# A helical minibinder against a Listeria MmcQ/YjbR family protein

The target, a Listeria MmcQ/YjbR family DNA-binding protein: MSEAFAWIRKEISELPGVEYSFKEEWQADRYHVLDQLMVMRGTDNEGCQILTLKCDAEKSEQLRAENPAIVPGYYMNKRVWISVLLEQESNQTLIIALIQHAYTEAKNKLPKYKQAQLETFD

The starting binder, a 64-residue minibinder: SYKMVVEILEKIKDILFIIDKRVPGLSRKQKDKVIDLIAILMDAQQEAQVKANEEEEKRLKNNQ

Here is the predicted structure of the unmutated complex.
Amino acid sequence: MSEAFAWIRKEISELPGVEYSFKEEWQADRYHVLDQLMVMRGTDNEGCQILTLKCDAEKSEQLRAENPAIVPGYYMNKRVWISVLLEQESNQTLIIALIQHAYTEAKNKLPKYKQAQLETFD
Amino acid sequence: SYKMVVEILEKIKDILFIIDKRVPGLSRKQKDKVIDLIAILMDAQQEAQVKANEEEEKRLKNNQ
């Protein structure tokens, strides 16, 4: 079961400047690009496996209108966070694109000198 | 500071998230709404910090 989603951690962790931590209070994996939270991996209060990602507000509305497996971000600001119900949506190309989008959205919130730091990562 | 406010809000959210039945008079639905509101406030404070950082960086460069 958990191995079915192990590729997601690899995709997130390979992005420059991404750091993993575990949030005990929420029982969730958290991924920051430097000091900006971009992705969380865990379960909702019904036990469903979710991937929660930062997302542009307009893109969030479009995705949620078009895909029933994409819902407002669990316990996050629902205007700019989405949650993917991983047991209902397994398209790897889509999930990778959402991870890359979340990275870009979070990176753009960094001060410019920190954004420049990321350009020196391989 | 905005960072301190965000840290305080996150601790309150953590407490509400892990409290099962310790908050008298709140239903689960009400608790969920409060947690969601705190998340919105944290995001707003973080945005204000981003703007403040950008303005300070611009000010320092103008003083060079």

The site took in the target's K23 to R30 stretch, D35 and Q36, the loops at T43 to E46 and Y75 to N77, and the region from K109 to K114. All structures and binding effects here were computed, and would need checking at the bench. Mutations always refer to the binder, and each mutant was built from the running best and compared with it.

## The face of helix 1

The first mutant combined E10->Y and D14->A in helix 1. The starting binder had no reliable pose, so neither acid had known partners. The thing to know about this pair is that it weakened the predicted interaction. The mutant had no reliable pose either, leaving no contacts to explain why.

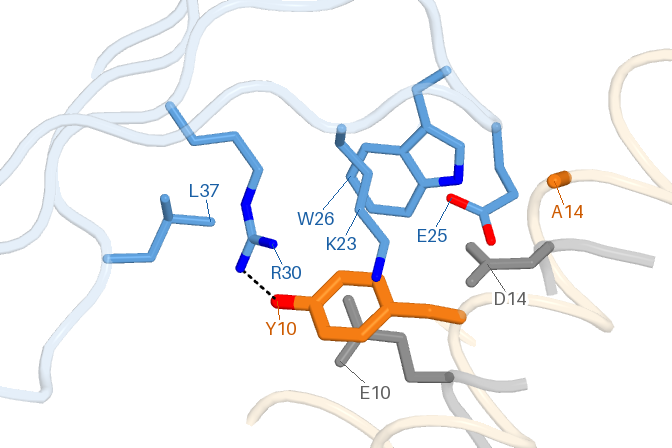
E10->Y and D14->A near target K23, E25, W26 and R30, with old side chains gray, new ones orange and target residues blue. Each close-up shows one of several predicted models, with close polar atoms joined by dashes; the description keeps to bonds found in a majority of the models.

Next, E10->Y was paired with D32->Y in helix 2, again at positions without known contacts. When these went in, predicted binding weakened. The model still could not place the binder, so the cause stayed unclear.

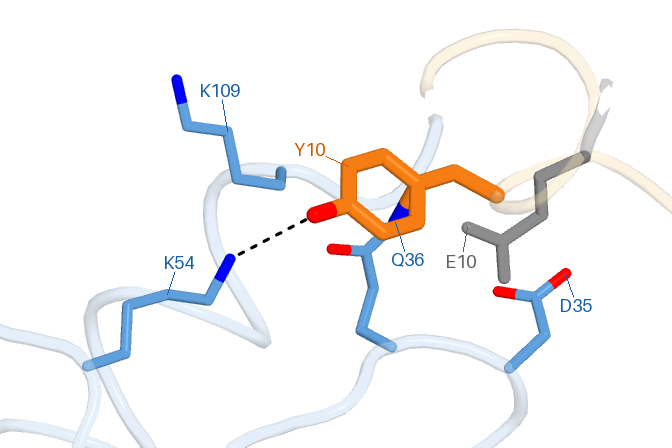
E10->Y near target D35, Q36, K54 and K109, with the old binder overlaid on the new pose.

D14->N, F17->Y and V50->G followed, the last in helix 2, all replacing residues with no assignable partners. Carrying them, the binder was greatly improved in predicted binding and became the running best. N14 hydrogen-bonded to target K23 and W26 and lay against E25. Y17 packed on target E25, W26 and Y75 and hydrogen-bonded to the W26 backbone. G50 made no consistent contact, and this mutant alone could not apportion the credit.

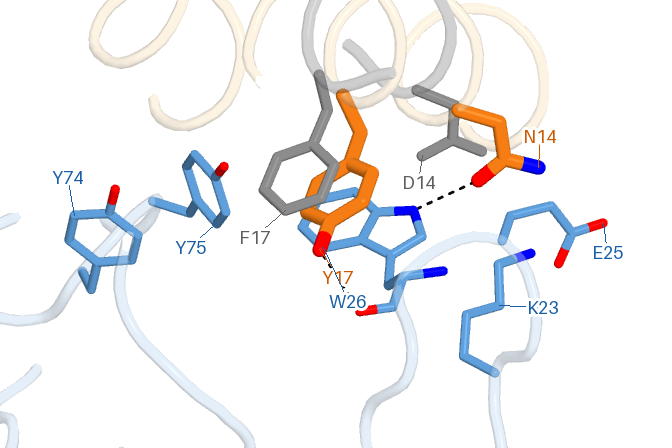
F17->Y and D14->N beside target K23, E25, W26, Y74 and Y75.

## Helix 1 and the far end of helix 2

Y17->T came with E57->P. Y17 had nestled against target E25, W26 and Y75, and E57 against target Y113. This pair sharply weakened the computed interaction, and no dependable pose remained. Threonine probably lacked the ring's reach, while proline may have disrupted helix 2.

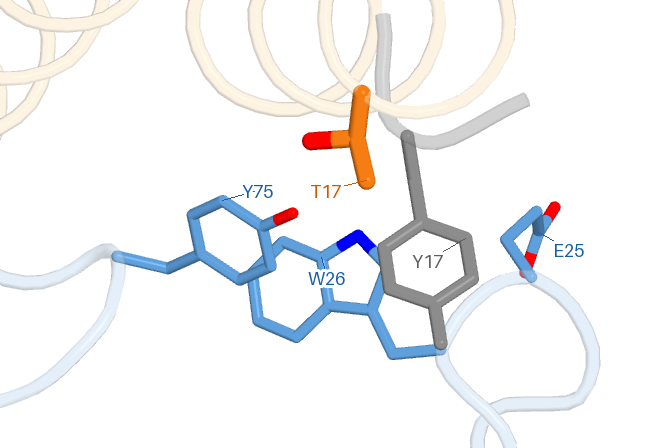
Y17->T beside target E25, W26 and Y75.

Q49->N and E56->D each shortened a side chain. Q49 had rested on target D35, while E56 had hydrogen-bonded to and packed on target Y113 and formed a salt bridge with K114. With both introduced, predicted binding fell steeply. The pose became uncertain, perhaps because the shorter groups could not reach their partners.

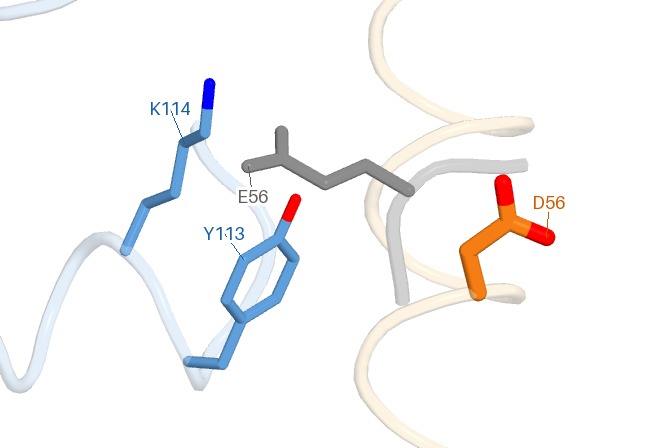
E56->D near target Y113 and K114, with the mutant overlaid on the earlier pose.

Another mutant joined N14->D, I38->L and Q49->N. N14 had hydrogen-bonded to target K23 and W26, I38 had packed on target W26 and Y75, and Q49 on target D35. This binder was badly impaired in modelled binding. D14 gained a salt bridge to target K23 but sat near the like-charged E25, L38 kept both aromatic partners, and N49 only grazed target D35 and Q36. Q49->N had now appeared in two large losses, making it a suspect.

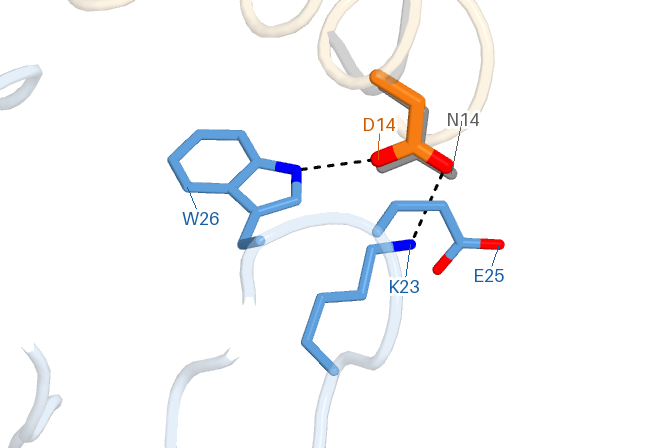
N14->D beside target K23, E25 and W26.

Y17->F removed the hydroxyl from the ring lying on target W26 and Y75. Alongside it, N53->F replaced a residue that had hydrogen-bonded to target D35, K114 and, through its backbone, Y113, and touched P111. The upshot was a far weaker predicted interaction, with no trustworthy pose. A bulky phenyl group plausibly suited N53's polar surroundings poorly.

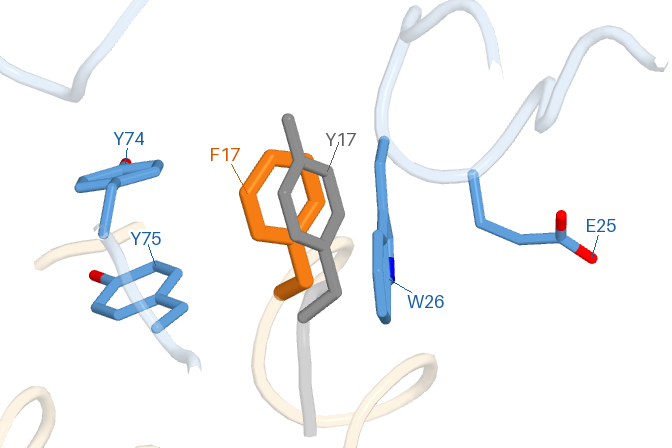
Y17->F beside target E25, W26, Y74 and Y75.

## Around target W26 and Y75

E10->K, Y17->W and I35->V went in together. E10 had formed salt bridges with target K23 and R30, Y17 had covered target E25, W26 and Y75, and I35 had touched Y75. Once they were introduced, predicted binding weakened. K10 had no lasting contact, W17 packed on target W26, M40 and Y75, and V35 still met Y75. Reversing the charge opposite two basic residues seemed the likeliest cost.

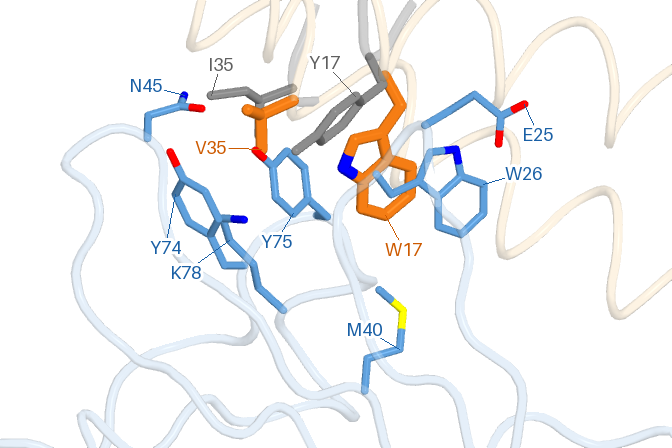
Y17->W and I35->V among target E25, W26, M40, N45, Y74, Y75 and K78.

I38->L and E57->R changed residues that had packed on target W26 and Y75, and on target Y113, respectively. Carrying them, the binder was impaired in predicted binding. L38 kept the same partners, but R57 hardly reached target Y113. That lost packing may have mattered, although leucine's different shape could not be excluded.

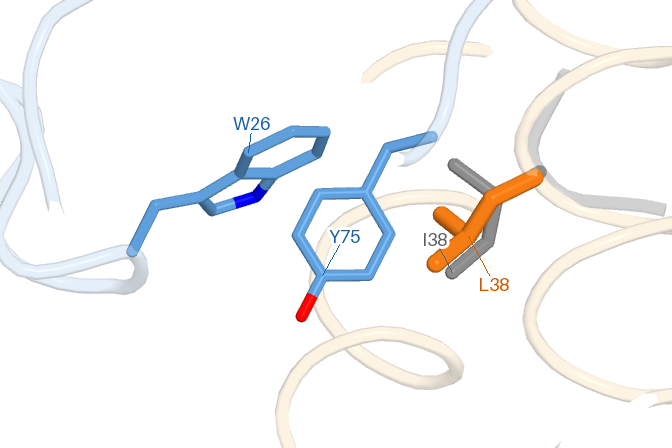
I38->L beside target W26 and Y75.

N14->D was then combined with I38->F, altering the hydrogen-bond partner of target K23 and W26 and the residue packed between target W26 and Y75. This pair strengthened the predicted interaction and became the running best. D14 formed a salt bridge with target K23 and kept the W26 hydrogen bond, while F38 contacted both rings. The new ion pair may have outweighed repulsion from target E25, and aspartate was evidently acceptable here.

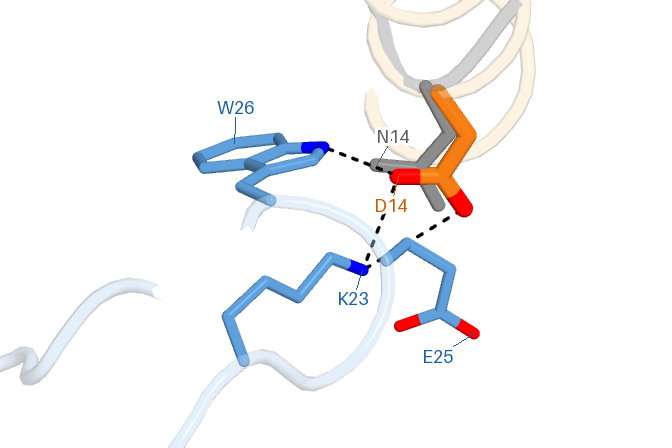
N14->D with target K23, E25 and W26.

Y17->F was next paired with G50->V. Y17 had its hydrogen bond to the target W26 backbone as well as its ring packing, whereas G50 had no steady partner. With these in place, predicted binding declined. F17 kept the packing without the hydrogen bond, and V50 merely brushed target Q36 and K109. Either change could have been responsible.

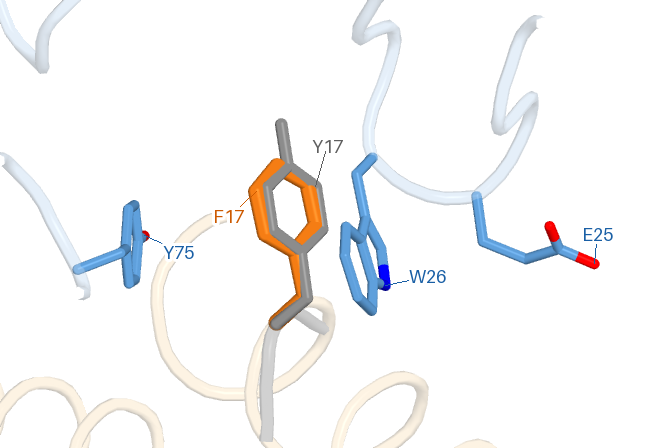
Y17->F against target E25, W26 and Y75.

D20->Y replaced a helix 1 residue hydrogen-bonded to and packed on target Y75, and M42->K a helix 2 residue resting on target M76. This binder was much poorer in computed binding. Y20 engaged target N45 instead, and Y17 also lost touch with Y75. K42 still met target M76 but came close to R30, suggesting charge repulsion on top of the loosened grip on Y75.

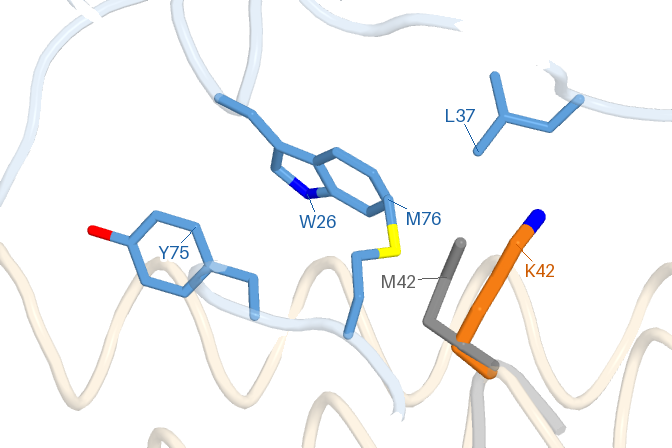
M42->K among target W26, L37, Y75 and M76.

Y17->F was also tried with F38->I. Both old rings had packed on target W26 and Y75, with Y17 also reaching E25 and the W26 backbone. Together these strengthened the predicted interaction, giving a new running best. F17 lay on target W26 and Y75, and I38 on Y75 alone. Binder I18 picked up target E25, and binder K21 switched its hydrogen bonds to target T43 and Y75. Smaller side chains may have let the helices settle differently, and the hydroxyl at 17 was apparently dispensable.

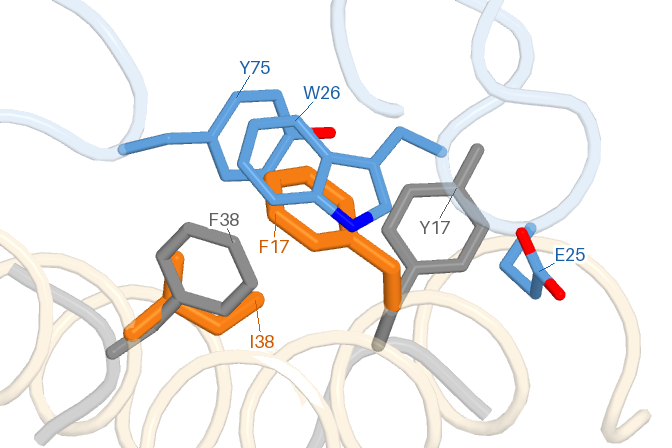
Y17->F and F38->I beside target E25, W26 and Y75.

## The polar edges

E10->L and R28->K altered two sets of salt bridges, from E10 to target K23 and R30, and from R28 in helix 2 to target E46. When both were made, predicted binding dropped sharply and the pose became unreliable. Leucine could not pair with the basic residues, and lysine may have been a poor stand-in for arginine.

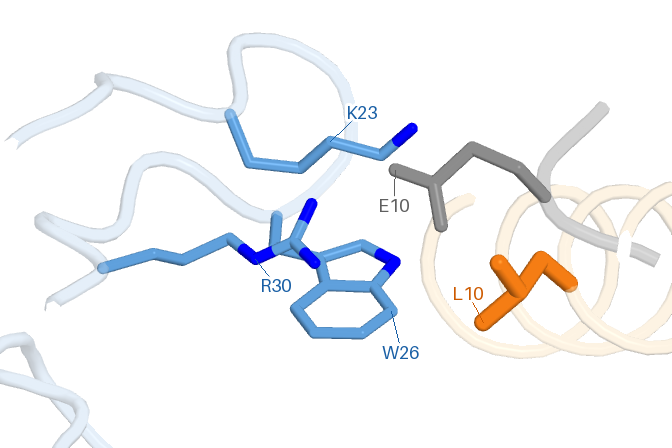
E10->L near target K23, W26 and R30.

K31->L and E57->I changed helix 2 residues that had grazed target N45 and packed on target Y113, respectively. Carrying these, the binder was severely impaired in predicted binding, with no dependable pose. The modest original contacts did not explain so large a loss.

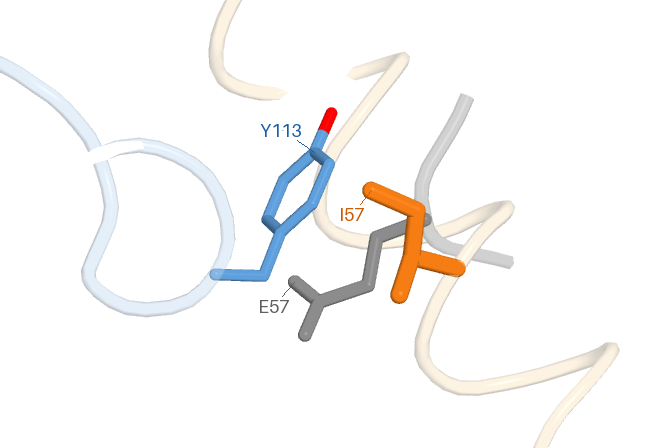
E57->I near target Y113, with the mutant overlaid on the earlier pose.

D20->K came with L60->Y. D20 had hydrogen-bonded to target N45 and Y75, and L60 had packed on target Y113. The result was a much weaker computed interaction. Both new residues kept those partners, but binder K21 lost its hydrogen bonds to the target T43 backbone and Y75, and binder A39 lost its backbone bond to Y75. The damage may therefore have been indirect.

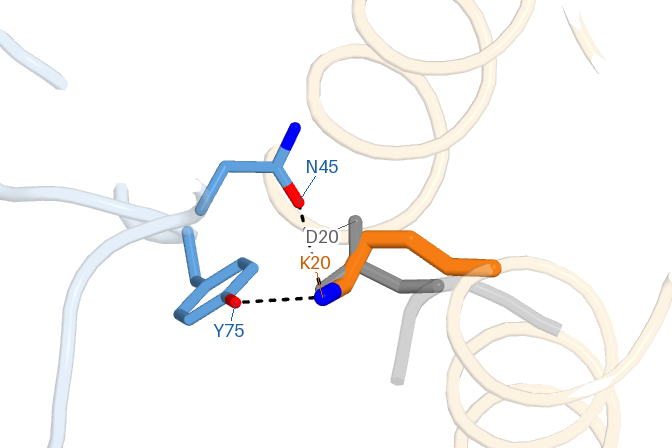
D20->K beside target N45 and Y75.

D20->E and K31->R kept their charges, at residues that had bonded to target N45 and Y75 and skimmed N45, respectively. With these introduced, predicted binding stayed about the same, and the running best was retained. E20 held target Y75 but not N45, and R31 remained peripheral. Preserving the acid and its Y75 contact was probably sufficient.

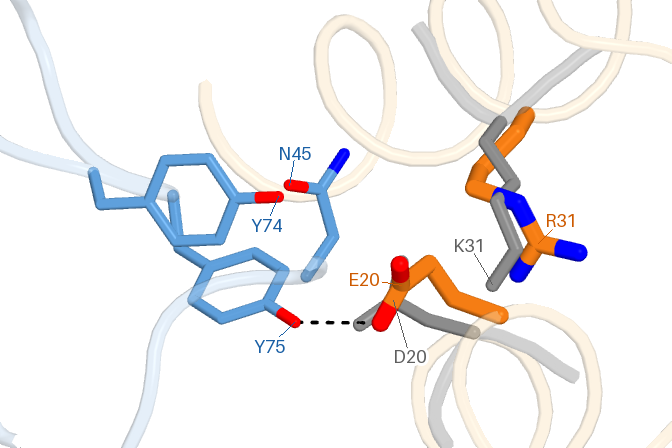
D20->E and K31->R near target N45, Y74 and Y75.

D43->A removed a helix 2 side chain hydrogen-bonded to target N77, and N53->D put a charge on the residue linking target D35, Y113 and K114. This binder was greatly impaired in predicted binding. Neither new residue held a steady contact, and binder E56 lost its bonds to target Y113 and K114. Repulsion between D53 and target D35 may have helped dislodge that end of the helix.

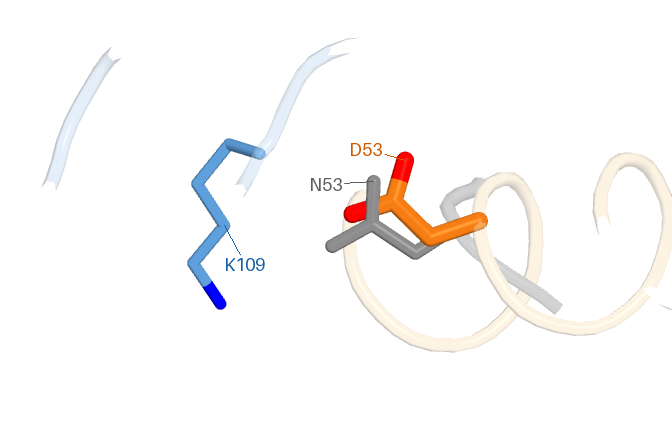
N53->D near target K109, with the old binder overlaid on the new pose.

## The whole interface

The best design overall came from the Y17->F and F38->I mutant: SYKMVVEILEKIKDILFIIDKRVPGLSRKQKDKVIDLIAILMDAQQEAQGKANEEEEKRLKNNQ

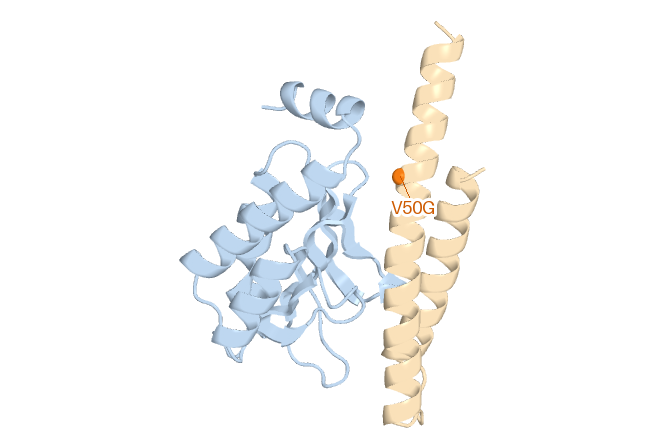
The final complex, with the target pale blue, the binder pale orange and side chains differing from the start as orange spheres.

It had a confidently modelled interface and far better predicted binding than the start. Positions 14, 17 and 38 had all returned to their original residues, so V50->G alone accounted for the net gain. G50 had no steady target contact, so the contacts did not reveal why. Valine may have hindered close approach, though one valine mutant did dock.

The predictions favored glycine at binder position 50 and a hydrophobic core of F17, I35, I38 and M42 over target W26, Y75 and M76. Around it, they favored acids at 10 and 14 facing the target's K23 and R30 patch, an acid at 20 and lysine at 21 by target Y75, R28 opposite target E46, and D43 at target N77. Further along helix 2, they favored Q49 and a neutral N53 by target D35, with E56, E57 and L60 on target Y113. Although mostly tested in combination, the changes to avoid were removing the acid at 10 or 20, losing the ring at 17, placing a positive charge at 42, shortening 49 or 56, and replacing N53 or E57.